# Fitting a Minibinder to the Helical Face of a YlbF Family Regulator

The surface covered by the binder was a largely helical face of a YlbF family regulator from an unclassified Ruminococcus. It combined aromatic and aliphatic side chains with several charged ones.

Target sequence: MDIIKMTRELGKAIQQDERYVAYNLAKTANDNDTELQTLISDFDKKRVTLNEEVCKEDKNTDIIKALDDDIKDLYGRIMSNPNMVIFNGAKNSLEQLISEVNQIITMCANGEDPDTCEVSHGCSGSCSTCGGCH

Starting minibinder, 68 residues: MSKLEQVFPYMALLAAIEAAPDDEPREAAERVFEELVREARRRGKHGQRRLLREYLRLPLEVRRIRRQ

Predicted structure:
């Protein structure tokens, strides 16, 4: 039994998993959403301008408040974008899977029983009991 | 690396600070900060702690200014 060969098979299984496929489809949809990408660019530009004003010795608090209001409005519009909602969900599901895989590997390397060791969150990306399980 | 990946840490820190009780914004933001550092390390991106600390400082200072 070759540990590296088994690990490569695990990598192949991950890439065939619904969570991996969904993440990459969602990422592509996000990258191709021109309106969303413009909102993200505007958000970052305002963040940079806000940082510059905050760092001034004679900073203008009215400008700071206006920039902060704009940033929060852009944040709301970005996070409510349908492609962004799908992307965040898919990203979280894939990250949950990878976290579980990494926890099991680490616990086994530390001497835990492979058949009984428990991961800290109890949910996977395809879990029917997701949402704070265990 | 996409523009979203570059700005996402700041967005996460801002959201945590805005959702926090008035007397706990630093603690809420620090929990998100430490998770972002761990995520960066898992992705092989070292040295991100300094950048993320700068991202953390800004929304905390802005919140202080608005609370005056």
């Amino acid at each position: 039994m070759d540990i590296i060969k088994m690990t490569r098979e695990l990598g192949k299984a991950i890439q065939q998993d619904e969570r991996y496929v969904a993440y990459n489809l969602a990422k592509t949809a996000n990258d191709n959403d021109t309106e969303l990408q413009t909102l993200i660019s505007d958000f970052d530009k305002k963040r940079v301008t806000l940082n510059e004003e905050v760092c001034k010795e004679d900073k203008n608090t009215d400008i700071i408040k206006a920039l902060d209001d704009d940033i929060k409005d852009l944040y709301g519009r970005i996070m409510s974008n349908p492609n962004m909602v799908i992307f965040n969900g898919a990203k979280n599901s894939l990250e949950q899977l990878i976290s579980e895989v990494n926890q099991i590997i680490t616990m086994c390397a530390n001497g835990e029983d492979p058949d009984t060791c428990e991961v800290s969150h109890g949910c996977s990306g395809s879990c029917s009991t997701c949402g704070g399980c265990h | 690396m996409s523009k979203l990946e570059q700005v996402f840490p700041y967005m996460a820190l801002l959201a945590a600070i805005e959702a926090a009780p008035d007397d706990e914004p630093r603690e809420a933001a620090e929990r998100v900060f430490e998770e972002l550092v761990r995520e960066a390390r898992r992705r092989g991106k070292h040295g991100q702690r300094r950048l993320l600390r700068e991202y953390l400082r800004l929304p905390l200072e802005v919140r202080r200014i608005r609370r005056q």

All structures and binding changes here were computed by a predictive model, not measured.

The binder's first helix laid L4, V7, Y10, M11, L14 and A15 across the region around target F43 and Y75. Its third helix set L58, V62 and I65 along a strip that included target L50, V54 and I64. Each candidate was made by editing the incumbent, the best design so far, so edited positions always refer to the binder.

## 1. V to Y at position 62

If V were changed to Y at position 62, binding would probably be severely compromised. Valine had rested against target L50, I64 and D68. Tyrosine added a hydrogen bond to D68 but lost L50, as did binder L58, while binder R66 let go of target K65. The ring apparently cost its neighbours their fit.

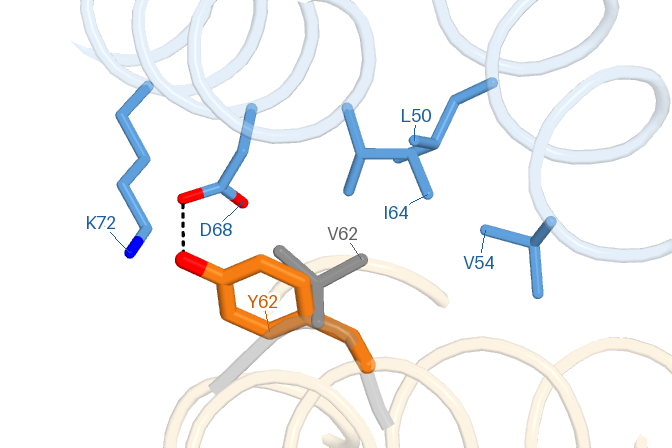
V (gray) to Y (orange) at position 62, with target L50, I64 and D68 in blue. Only one of the repeated predictions is pictured each time, with dashes for its possible hydrogen bonds; the discussion ignores those that don't recur across predictions.

## 2. E to P at position 5

For the candidate with E to P at position 5, predicted affinity declined sharply. Glutamate had only grazed target Y23, yet the edited binder could not be placed reliably. Proline lacks a backbone amide hydrogen and may have disturbed the first helix.

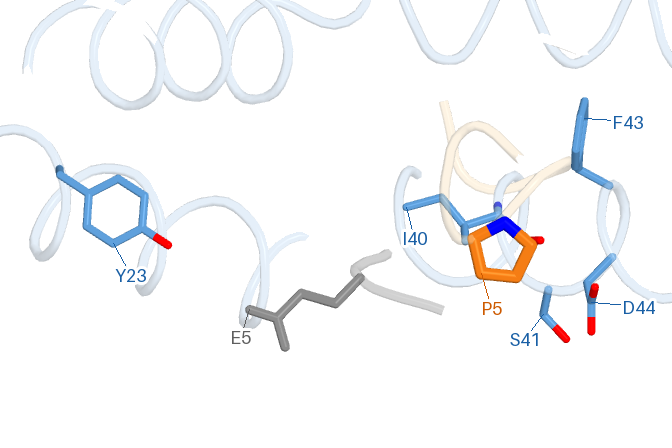
E to P at position 5, overlaid on the incumbent's pose near target Y23, I40 and F43.

## 3. Y to W at position 10 and R to Y at position 66

The candidate with Y to W at position 10 and R to Y at position 66 was predicted to be strongly affinity-lowering. Binder Y10 had lain against target F43 and R47, and binder R66 had formed salt bridges with target D68 and D69. No dependable complex remained. Either added bulk or lost charge pairing could have been responsible.

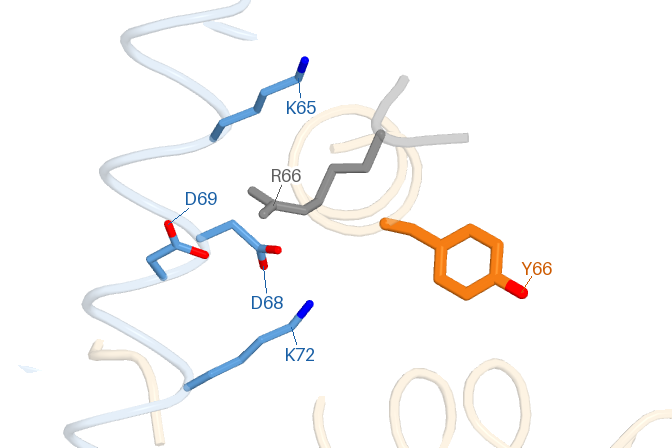
R to Y at position 66, overlaid on the incumbent's pose near target K65, D68 and D69.

## 4. V to W at position 62

With V changed to W at position 62, binding would probably be much weaker. Valine's packing on target L50, I64 and D68 gave way to an uncertain placement. Together with the tyrosine result, this suggested a site too tight for large rings.

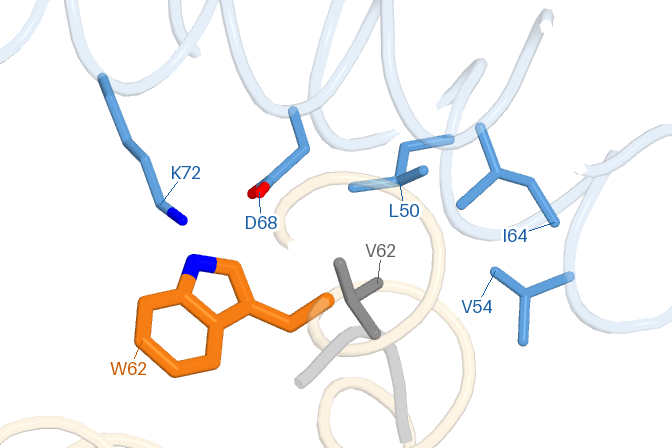
V to W at position 62, overlaid on the incumbent's pose near target L50, I64 and D68.

## 5. R to E at position 57 and L to T at position 58

For R to E at position 57 with L to T at position 58, computed affinity fell steeply. Binder R57 had no stable partner, whereas binder L58 had covered target L50, N51 and V54. The candidate found no convincing position. Smaller, more polar threonine may have covered that patch poorly, though the charge reversal could also have mattered.

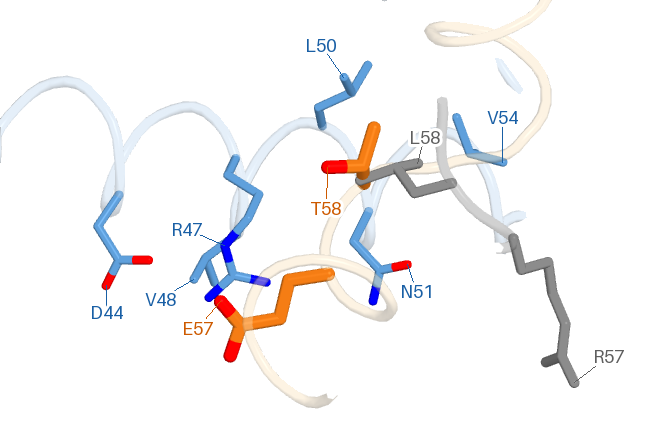
R to E at position 57 and L to T at position 58, overlaid on the incumbent's pose near target L50, N51 and V54.

## 6. F to K at position 8 and E to H at position 39

The pairing of F to K at position 8 with E to H at position 39 was modelled as affinity-preserving. Phenylalanine had brushed target N88 and K91; lysine hydrogen-bonded to N88 and leaned on target M79. Histidine removed a negative charge near target E95. However, binder L4 lost target F87 and binder V62 lost target I64, perhaps cancelling the gains. The starting design remained the incumbent.

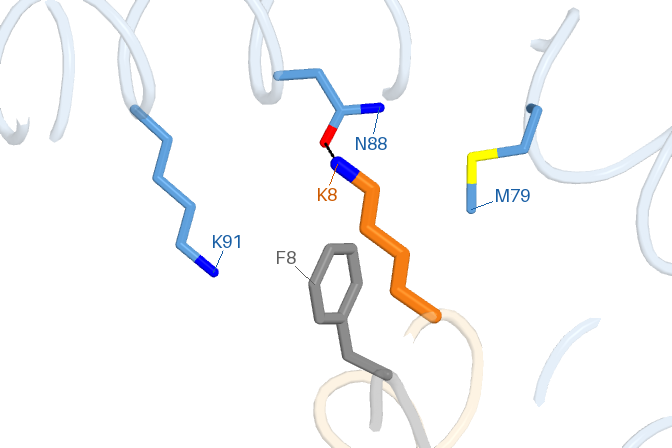
F to K at position 8, with target M79, N88 and K91.

## 7. Y to F at position 10

If Y were changed to F at position 10, binding would probably improve. The ring still lay against target F43 and R47, and binder K3 gained a salt bridge with target D44. Removing the hydroxyl plausibly spared the cost of burying a polar group. This candidate became the incumbent.

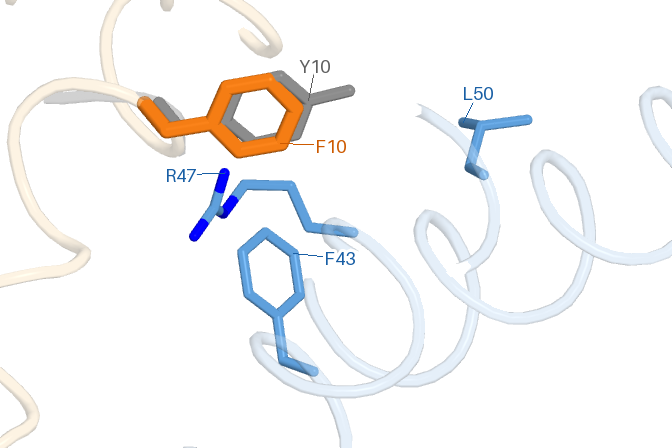
Y to F at position 10, with target F43, R47 and L50.

## 8. A to R at position 15

For A to R at position 15, predicted affinity dropped greatly. Alanine had sat against target Y75, but with arginine no trustworthy arrangement emerged. A spot that suited a methyl group probably could not accommodate a long, charged chain.

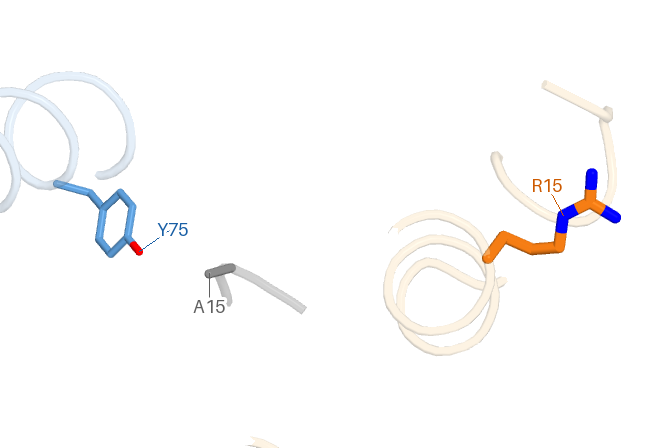
A to R at position 15, overlaid on the incumbent's pose beside target Y75.

## 9. E to R at position 35

The edit E to R at position 35 was predicted to be strongly affinity-lowering. This second-helix glutamate had made no lasting contact with the target, yet the binder's placement became uncertain. The contacts did not explain the loss.

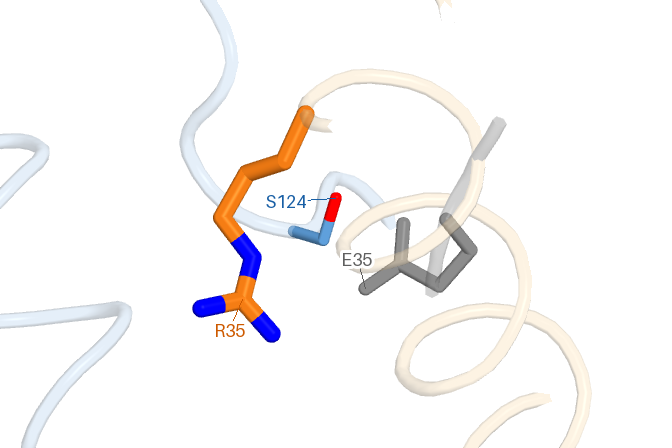
E to R at position 35, overlaid on the incumbent's pose with target S124.

## 10. P to A at position 25 and L to T at position 58

If P to A at position 25 and L to T at position 58 were made together, binding would probably suffer badly. Binder P25 had no regular target partner, while binder L58 had met target L50, N51 and V54. No reliable complex was obtained. Two failures now shared threonine at 58, which cast suspicion on it without isolating it.

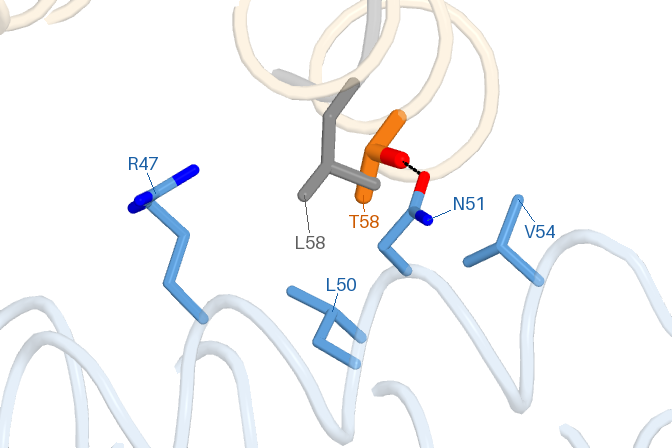
L to T at position 58, with target L50, N51 and V54.

## 11. E to K at position 5

For E to K at position 5, modelled affinity declined sharply. In this incumbent the glutamate formed a salt bridge with target K27; with lysine, the binder had no settled placement. Attraction may have turned into repulsion. Both replacements at this position had removed the acid, suggesting that its charge mattered.

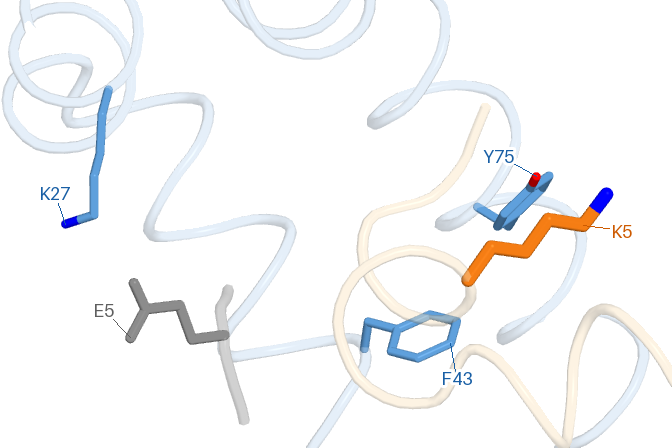
E to K at position 5, overlaid on the incumbent's pose with target K27, F43 and Y75.

## 12. K to Q at position 45

The edit K to Q at position 45 was predicted to be affinity-enhancing. Neither side chain at this loop position touched the target consistently, so the contacts offered no explanation. The candidate became the incumbent, carrying F10 and Q45 forward.

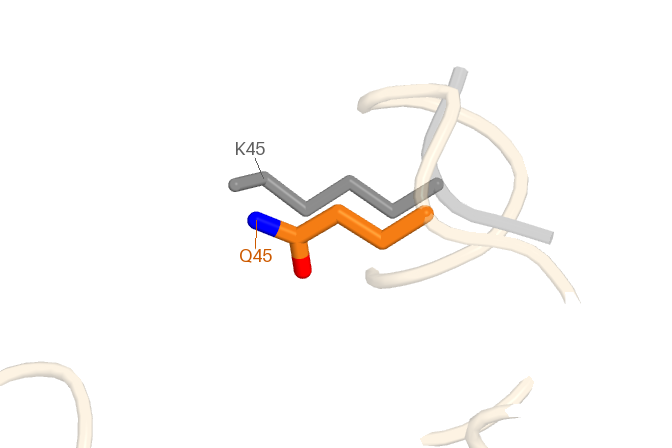
K to Q at position 45, with no target residue near enough to be drawn.

## 13. A to R at position 15

If A to R at position 15 were made in the new incumbent, binding would probably be severely compromised. Alanine had only skimmed target Y75. Arginine pressed against it, but the binder shifted on the target. A fuller local contact seemed to come at the expense of the overall fit.

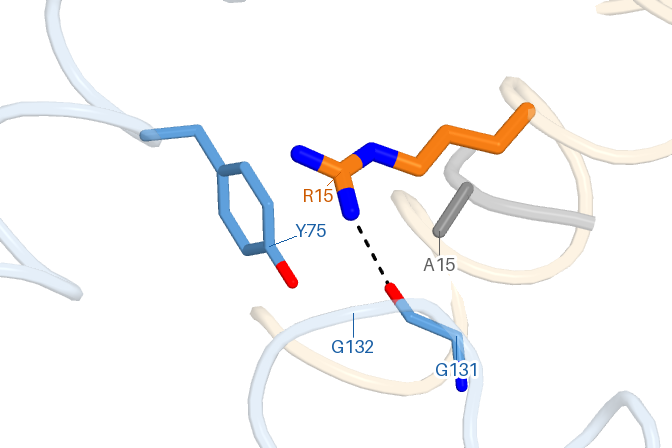
A to R at position 15, with target Y75, G131 and G132.

## 14. M to D at position 11

For M to D at position 11, computed affinity fell steeply. Methionine had nestled among target F43, Y75 and I78, and aspartate left no credible docking. A short carboxylate is costly to strip of water and probably could not fill this hydrophobic site.

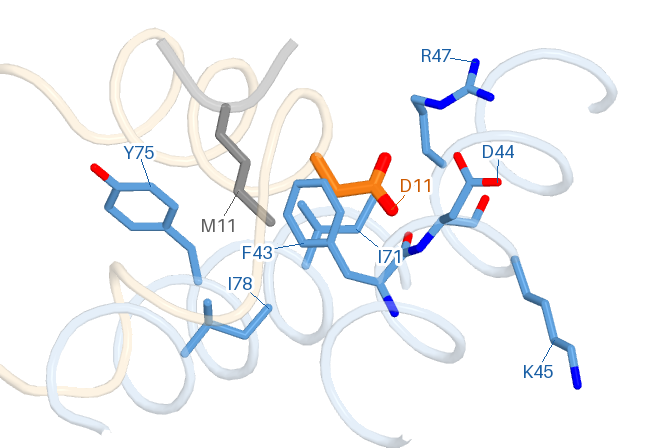
M to D at position 11, overlaid on the incumbent's pose near target F43, Y75 and I78.

## 15. Y to Q at position 55

The edit Y to Q at position 55 was modelled as affinity-lowering. Tyrosine had lightly touched target R47, whereas glutamine held no contact. Binder L14 gained packing on target K72, but binder E18 came near the like-charged target D68. Losing the ring, or adding that repulsion, may have tipped the balance.

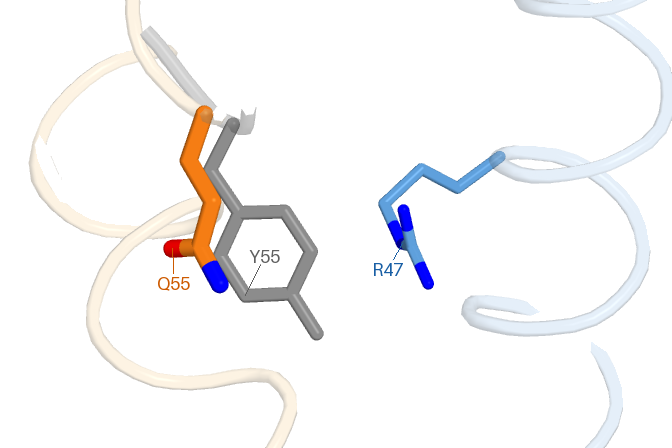
Y to Q at position 55, with target R47.

## 16. L to V at position 14

With L changed to V at position 14, binding would probably weaken. Leucine had reached target F43; valine merely grazed target K72, and the binder moved. Valine's shorter reach and poorer suitability for helices were both plausible causes.

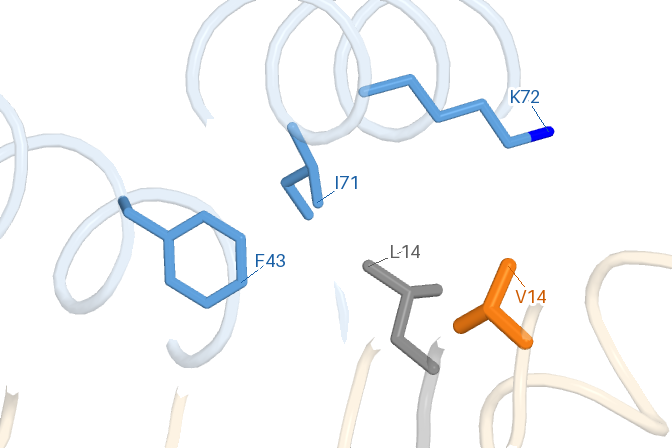
L to V at position 14, with target F43, I71 and K72.

## 17. P to A at position 9 and Y to F at position 55

For P to A at position 9 with Y to F at position 55, predicted affinity improved. Position 9 had no steady partner before or after, but phenylalanine settled against target R47, which tyrosine had only brushed. The binder shifted: its V7 traded target D44 for Y75, and its F8 gained target M79 and M84, while its K3 and L14 lost target I40 and F43, respectively.

Alanine may have regularized the first helix, and the less polar ring may have packed better, but neither edit was tested alone. Both entered the new incumbent.

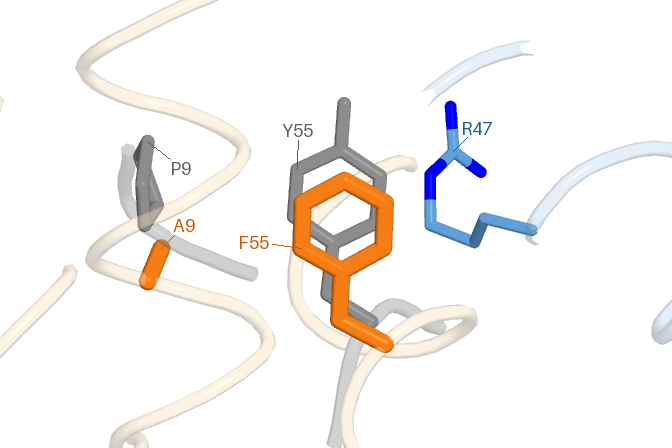
Y to F at position 55 and P to A at position 9, with target R47.

## 18. E to D at position 54 and R to K at position 57

The candidate with E to D at position 54 and R to K at position 57 was predicted to be affinity-preserving. Neither acid engaged the target, and lysine gave up only a glancing touch on target N51. Charge-conserving edits at the margin apparently mattered little, and the incumbent stayed.

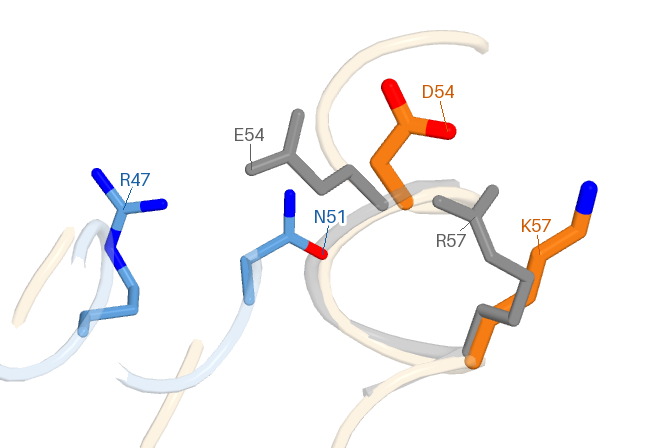
R to K at position 57 and E to D at position 54, with target R47 and N51.

## 19. F to L at position 8

If F were changed to L at position 8, binding would probably be about the same. Leucine rested on target M79 and M84 as phenylalanine had, suggesting that these flexible methionines did not need an aromatic partner. The edit was not kept.

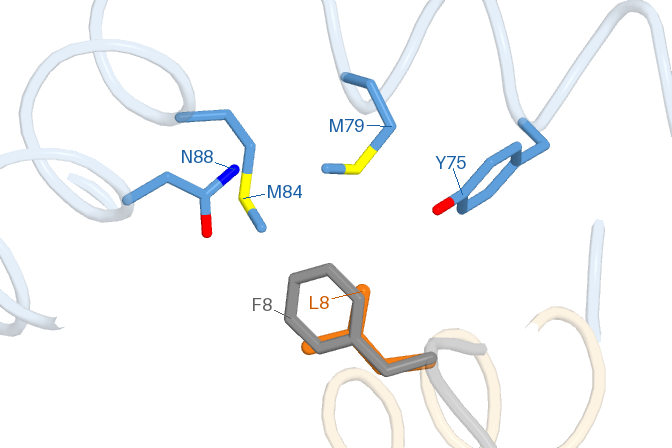
F to L at position 8, with target Y75, M79, M84 and N88.

## What the target asked of a binder

The best design was candidate 17, predicted to bind far better than the start, with a confidently modelled interface. It carried P to A at position 9, Y to F at position 10, K to Q at position 45 and Y to F at position 55.

Final sequence: MSKLEQVFAFMALLAAIEAAPDDEPREAAERVFEELVREARRRGQHGQRRLLREFLRLPLEVRRIRRQ

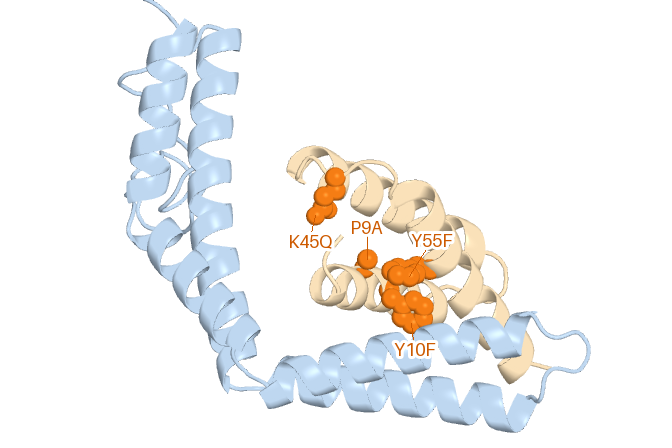
The final complex, with the target pale blue, the binder pale orange and side chains that differ from the start as orange spheres.

On the binder's first helix, the predictions favored a hydrophobic face against the region of target F43 and Y75: phenylalanine at 10, methionine at 11, leucine at 14 and a small alanine at 15. Position 8 was more tolerant. On the third helix, they favored compact valine at 62 and, on the evidence of paired edits, leucine at 58 beside target L50 and phenylalanine at 55 against target R47. Alanine at 9 and glutamine at 45 accompanied gains without steady target contacts.

Around this core, binder K3, E18 and R66 paired with target D44, K72 and the D68 and D69 pair, respectively, though none was edited alone. The predictions also favored keeping glutamate at binder positions 5 and 35. They argued against large rings at 62, aspartate at 11, arginine at 15, a shorter chain at 14 and glutamine at 55.